Student: How does a binder grip exposed hydrophobic side chains on a sheet while satisfying the charges and backbone groups around them? That is the problem on UPF0102 protein KDB80_03200, from a Planctomycetota bacterium.

The target is: MTPPPRRAKAPRSELGAAGEELAATRLRASGYRIVARNLRTRIAEIDILARRRRLWVAVEVKTRRGPVAPERTVDPRQLERLADALRALAPSLAPRPRSLRVDVVAITVPVPDSDPELWHFPGDAFPPDG

The starting 88-residue minibinder is: MNFFVMLIRLLELMRRFLRSPRRGERDEALEEFKEVLREVPRSRPEIRGSLERLGDFLEFMVGDPSREDEKRLYRAFREVMEEYERRR

Modelled complex:
């Protein structure tokens, strides 16, 4: 038995949630385990916390719709905050991290009835105690 | 500027170029693309070369980008990203 049809909701929260789900699906297909989503820390909110072996990754997901929406530049200071948040989390993570990374996943839904375009920008890995 | 942040910005500028209906707007996006490209480290010569070829292609199509040109641009940028991942 299929679930009931979804009614259209406020487009902004549904677009963001759809983008994060797509990002999580593509990370899983690439061999990552999704550990947490929308994880709030004292320093920053992490959209997706993912892991592959002893590599832990904080992923920032940027989703936009269509050619008319203004495109926002990735803020390097937000990426630095994510790195700091991941370092602060590292002592409490199991299995213990050997390396950390901050990634960006950019998703664009350019026109109706077209597939979303997903771009994964992996950052440089860094040590958990560095 | 961190190199992968530069790559994200270059993709965003390429998208702005492609979505801009007026030549003047495309010219502005292209000029910003070239400015960011000048800051790409020379220590990454294959990636820099591929990005320079993208800039040349954008300049060639500033008058009237076709949908086929758009597909080729995105394919070329995916190749840059693949090379970036190999060299990390």
């Amino acid at each position: 038995m299929t679930p009931p049809p979804r009614r259209a909701k406020a487009p902004r929260s549904e677009l963001g949630a759809a983008g994060e789900e797509l990002a999580a699906t593509r990370l899983r297909a690439s061999g990552y385990r999704i550990v947490a989503r929308n994880l709030r820390t004292r320093i920053a909110e992490i959209d997706i916390l993912a892991r592959r072996r002893r590599l832990w990754v904080a992923v920032e997901v940027k989703t936009r719709r269509g050619p008319v929406a203004p495109e926002r530049t990735v803020d390097p200071r937000q990426l630095e905050r994510l790195a700091d948040a991941l370092r602060a989390l590292a002592p409490s993570l199991a299995p213990r991290p050997r390396s950390l990374r901050v990634d960006v996943v950019a998703i664009t839904v350019p026109v109706p009835d077209s597939d979303p375009e997903l771009w994964h920008f992996p950052g440089d890995a860094f040590p958990p105690d560095g | 500027m961190n190199f992968f942040v530069m790559l994200i910005r270059l993709l965003e500028l390429m998208r702005r170029f492609l979505r801009s209906p007026r030549r003047g707007e495309r010219d502005e996006a292209l000029e910003e693309f070239k400015e960011v490209l000048r800051e790409v480290p020379r220590s990454r010569p294959e990636i820099r070369g591929s990005l320079e070829r993208l800039g040349d292609f954008l300049e060639f199509m500033v008058g009237d980008p076709s949908r086929e040109d758009e597909k080729r641009l995105y394919r070329a940028f995916r190749e840059v990203m693949e090379e970036y991942e190999r060299r990390r």

Tutor: Every structure and binding outcome here is computed, not measured. The binder presents helices 1 and 4 to the target. Each design mutates the best binder so far, the parent, and is compared with it.

Student: Arg78, on helix 4, rests against target Trp119. Would you estimate that R78N strengthens, weakens or preserves binding?

Tutor: Weakens, by this estimate. No reliable complex emerges, perhaps because asparagine is too short to cover the indole.

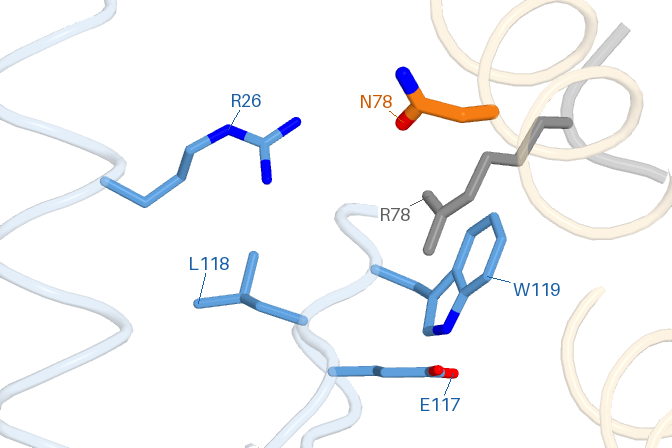
R78N, with the old side chain gray, the new one orange, and target residues including Glu117 and Trp119 blue. These views use one predicted model apiece and draw its polar contacts as dashes; the text goes by what most predictions agree on, which may be fewer bonds.

Student: On helix 1, Val5 grazes target Pro76 and Leu79, while Arg15 hydrogen-bonds to target Thr108 near Arg64. How would you classify V5L+R15K+R78M?

Tutor: Affinity-reducing, as predicted. The binder's placement becomes uncertain, and no single mutation can be blamed.

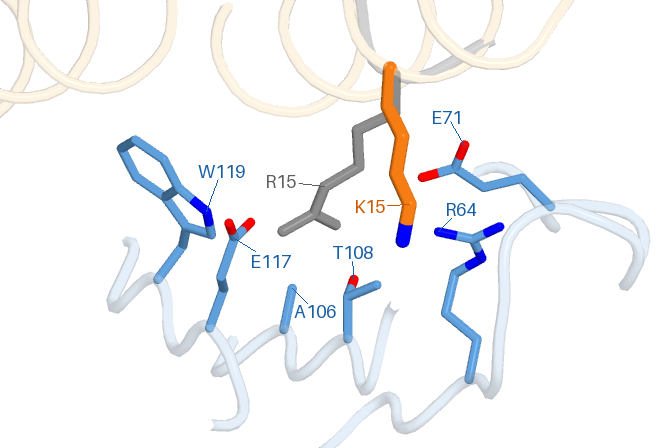
R15K laid onto the parent's pose, near target Arg64 and Thr108.

Student: Binder Tyr74, Arg78 and Met81 all touch target Trp119, and the methionine also meets Phe121. Is Y74H+R78Y+M81W a gain, a loss or neutral?

Tutor: A predicted loss, without a convincing pose. The new rings may crowd one another.

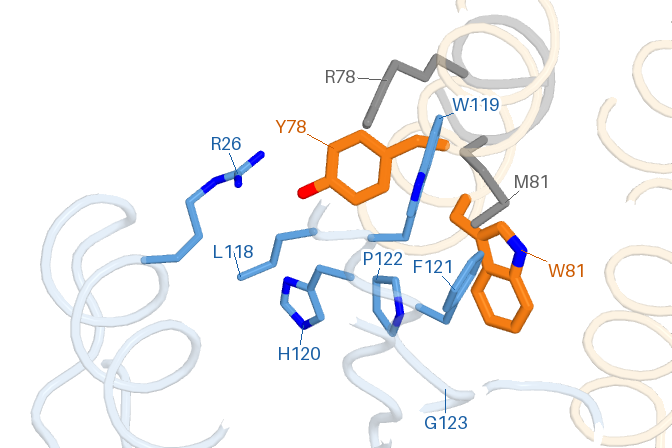
M81W and R78Y beside target Trp119 and Phe121.

Student: Binder Arg19 touches target Pro67, and binder Glu85 touches target Pro122. How would binding shift with R15W+R19M+E85D?

Tutor: It would probably not shift, so the parent stays. Trp15 lies against target Thr108, Met19 spans target Pro67 and Pro110, and Asp85 hardly reaches target Pro122. Binder Arg78 gains a salt bridge to target Glu117. Such gains may offset the lost hydrogen bond at position 15.

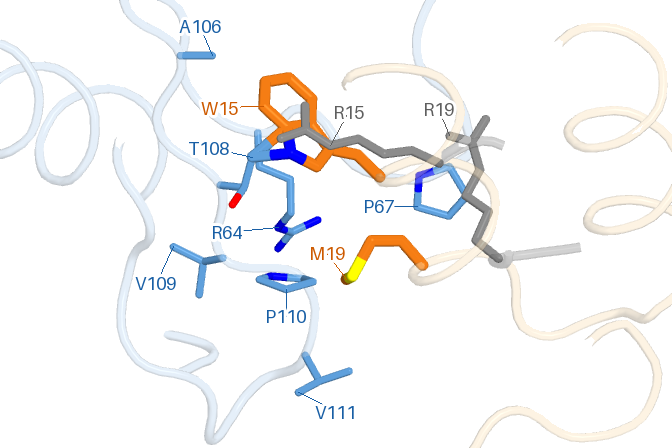
R15W and R19M near target Pro67, Thr108 and Pro110.

Student: Binder Leu7 contacts target Phe121. Is binding preserved, improved or reduced following L7I?

Tutor: Reduced, in the prediction, with no dependable pose. Branching nearer the backbone may spoil the fit against that ring.

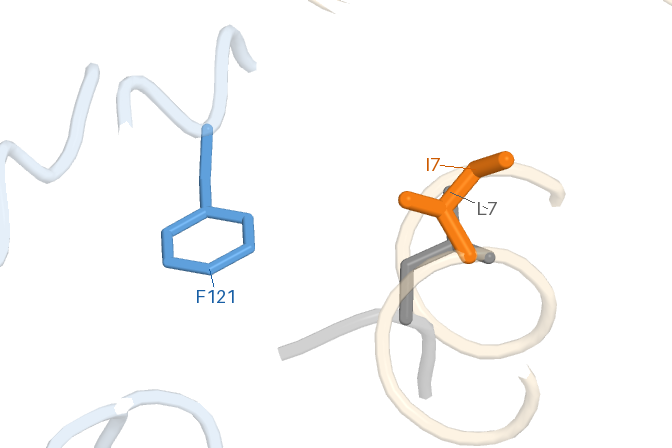
L7I beside target Phe121.

Student: What is your estimate for Y74E, which replaces a ring lying against target Trp119?

Tutor: Weaker binding, by this estimate, and no settled complex. A carboxylate is probably a poor cover for an aromatic surface.

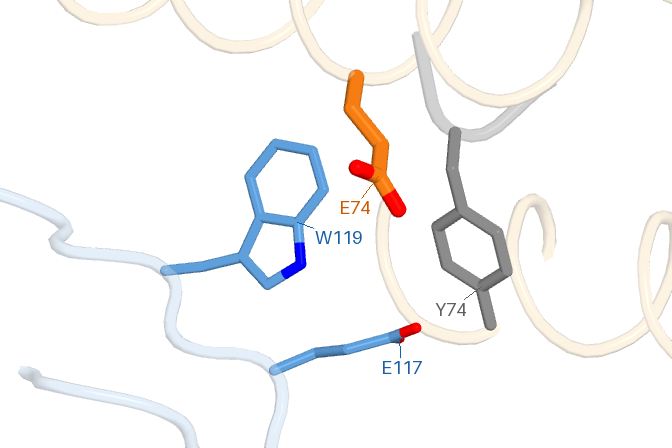
Y74E near target Glu117 and Trp119.

Student: Binder Arg9 meets target Thr73, and binder Glu85 still meets target Pro122. How would you classify R9N+E85W?

Tutor: Predicted to be affinity-reducing. The pose is too uncertain for contacts to explain why.

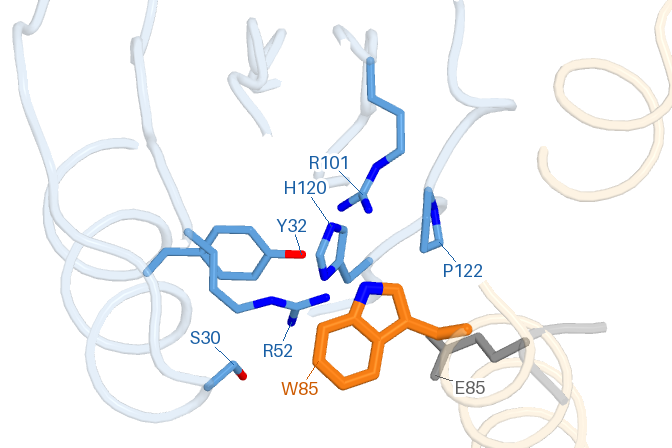
E85W near target His120 and Pro122.

Student: Binder Glu12 skims target residues Glu71 through Val74, while binder Arg19 leans on target Pro67. What label fits E12K+R19Y?

Tutor: A computed loss, with no trustworthy placement. The charge reversal, the new ring or both could be responsible.

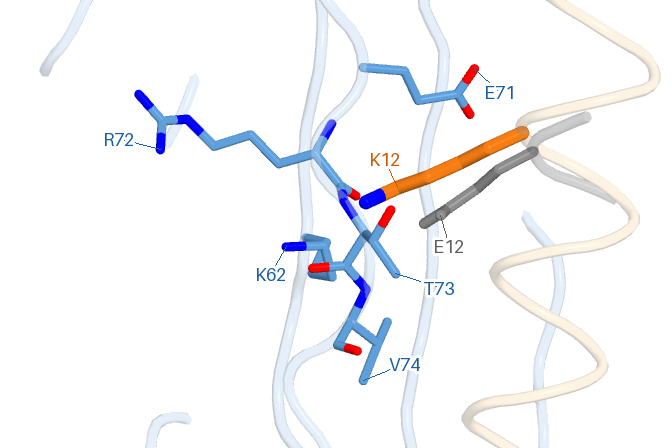
E12K laid onto the parent's pose, near target Glu71, Arg72 and Thr73.

Student: Binder Leu18 and Arg67 lack steady target contacts, unlike Arg19. How would binding shift with L18V+R19W+R67L?

Tutor: It would probably strengthen greatly, and this becomes the parent. Trp19 nestles between the target loops carrying Pro67 and Pro112, hydrogen-bonding to the backbone of target Val109 and Pro110. Val18 touches target Val111, while Leu67 makes no steady contact. Binder Arg15 gains a bond to the backbone of target Arg65 and escapes the like charge of Arg64. An indole offering both a broad surface and a donor plausibly helps, though its effect is not isolated.

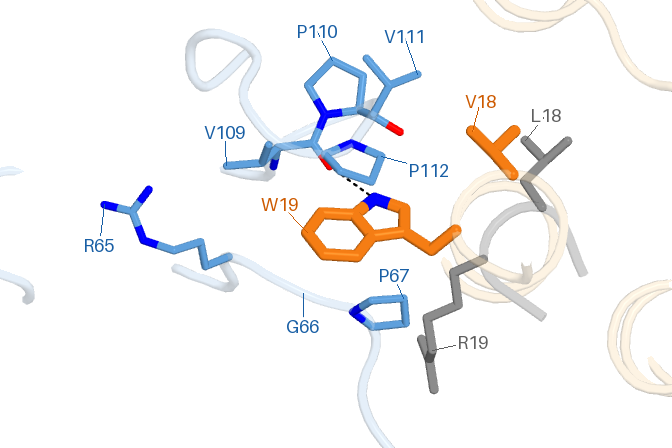
R19W and L18V among target Pro67, Val109, Pro110 and Val111.

Student: Binder Ile8 sits against target Val74, Val104 and Phe121. Is binding preserved, improved or reduced following I8M?

Tutor: Sharply reduced, as modelled. Methionine keeps those partners, but binder Arg15 loses its bond to target Arg65, and binder Arg16 leaves target Pro67. The longer side chain may displace the helix.

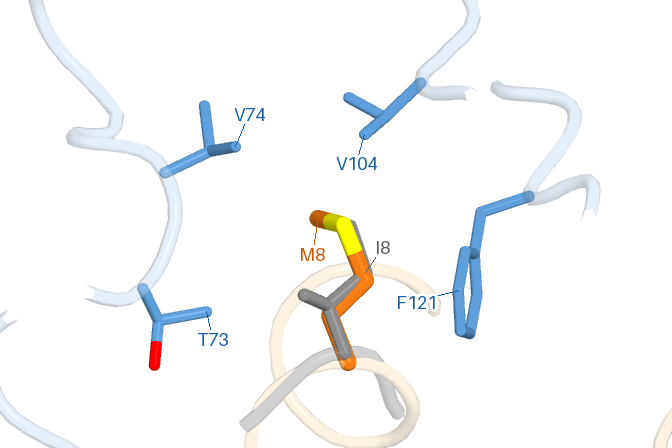
I8M beside target Val74, Val104 and Phe121.

Student: Binder Arg15 now bonds to the target backbone at Arg65, Gly66 and Val109. What is your estimate for R15K alone?

Tutor: Binding is preserved, by this estimate, and the parent stays. Lysine bonds to target Thr108 and the backbone from Arg64 to Gly66, so another long donor apparently serves.

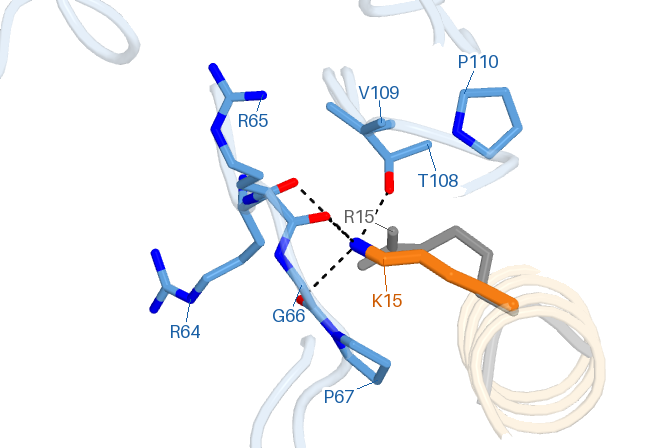
R15K near target Arg64, Arg65, Gly66 and Thr108.

Student: Binder Phe4 touches target Leu79, Val104 and Phe121 through Gly123. How would you classify F4H?

Tutor: Affinity-enhancing, in the prediction, and it is carried forward. His4 keeps only the target stretch from Phe121 to Gly123. Binder Phe77 regains target Phe121, while binder Tyr74 leaves target Trp119. A smaller polar ring may suit this edge, but the contacts don't clearly explain the gain.

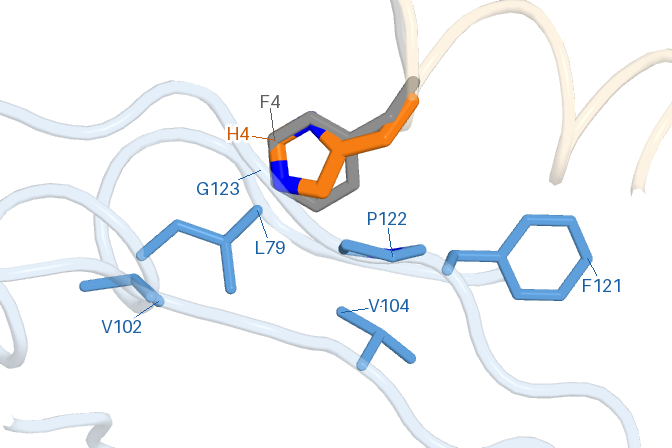
F4H near target Phe121, Pro122 and Gly123.

Student: Binder Leu11 covers target Trp119 and Phe121, binder Arg78 engages target Glu117, Leu118 and Trp119, and binder Arg87 has no steady partner. What label fits L11N+R78F+R87K?

Tutor: A large predicted loss, with no credible complex. Putting an amide against aromatic rings and removing a salt bridge could both contribute.

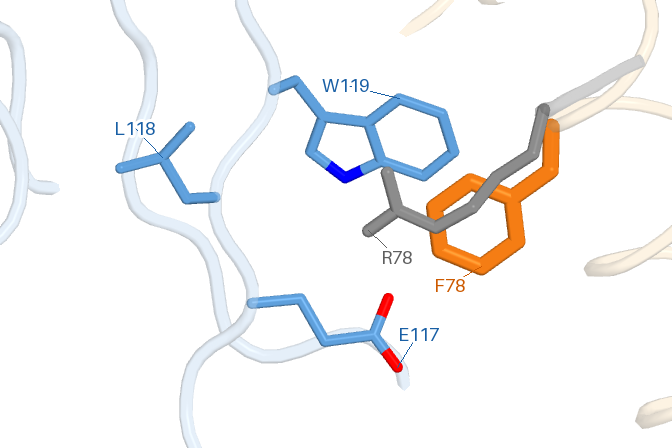
R78F laid onto the parent's pose, beside target Glu117, Leu118 and Trp119.

Student: Binder Tyr74 touches target Pro110 and bonds to its backbone, while binder Glu85 rests on target Pro122. How would binding shift with Y74F+E85S?

Tutor: It would probably strengthen, and both mutations join the parent. Phe74 gives up the hydrogen bond but contacts target Pro110, Val111 and Trp119. Ser85 only brushes target His120 and Pro122. Better nonpolar packing may be the reason, though either mutation could matter.

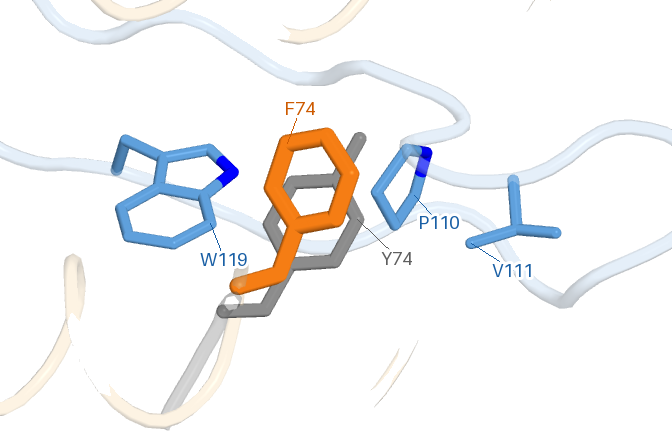
Y74F beside target Pro110, Val111 and Trp119.

Student: Binder Ile8 meets the patch around target Val104, while binder Arg15 and Phe74 both reach target Pro110. Is binding preserved, improved or reduced following I8V+R15M+F74Y?

Tutor: Preserved, as computed, so the parent stays. Val8 keeps the hydrophobic partners, and Tyr74 bonds to target Pro110 again. Met15 touches target Gly66 and Thr108 without backbone bonds. A new salt bridge from binder Glu12 to target Arg64 may help compensate.

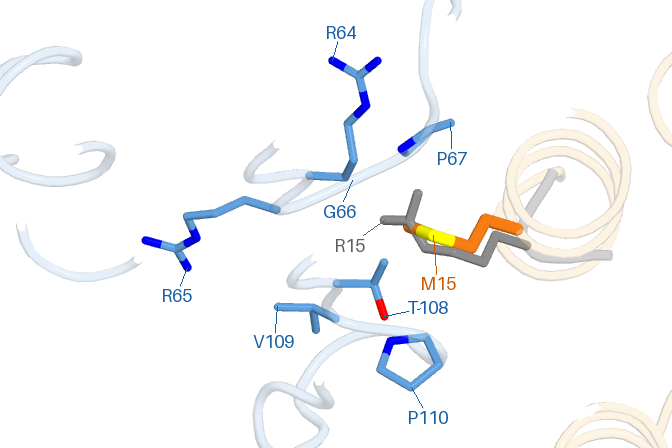
R15M near target Arg64, Gly66 and Thr108.

Student: With binder Arg15 bonded to the target backbone and binder Phe74 on target Pro110, Val111 and Trp119, what is your estimate for R15A+F74W?

Tutor: It weakens binding, by this estimate. Ala15 has no steady contact, and Trp74 bonds to the backbone of target Pro110 but loses Val111. Lost reach at position 15 is a plausible cause, though the bulkier ring may share the blame.

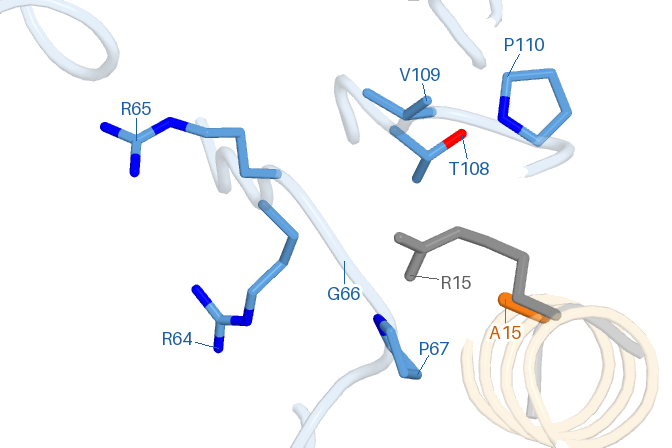
R15A near target Arg65, Gly66 and Thr108.

Student: Which design is best overall?

Tutor: The one carrying F4H+L18V+R19W+R67L+Y74F+E85S, predicted to bind far better than the start, with a confidently modelled interface.

Its sequence is: MNFHVMLIRLLELMRRFVWSPRRGERDEALEEFKEVLREVPRSRPEIRGSLERLGDFLEFMVGDPSLEDEKRLFRAFREVMEEYSRRR

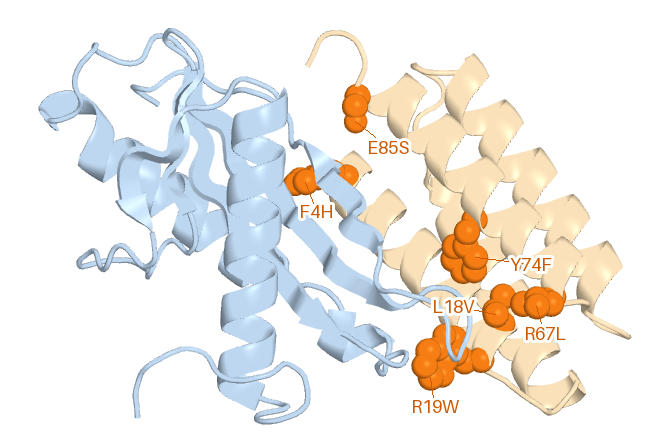
The final complex, with the target pale blue, the binder pale orange and the mutated side chains as orange spheres.

Student: So what does this target want from a binder?

Tutor: The predictions favor a nonpolar cover over target Trp119 and Phe121, built from binder Leu7, Ile8, Leu11, Phe74, Phe77 and Met81. Around it, they favor side chains that both pack and hydrogen-bond: His4 at the sheet's edge, Trp19 between the loops, Arg78 paired with target Glu117, and Tyr84 and Arg88 near target Pro122. Position 15 seems to want length, accepting lysine and, alongside other mutations, methionine.

They disfavor isoleucine at 7, methionine at 8, glutamate at 74 and asparagine at 78. In the hydrophobic center, shape appears to matter enough that even conservative swaps are risky.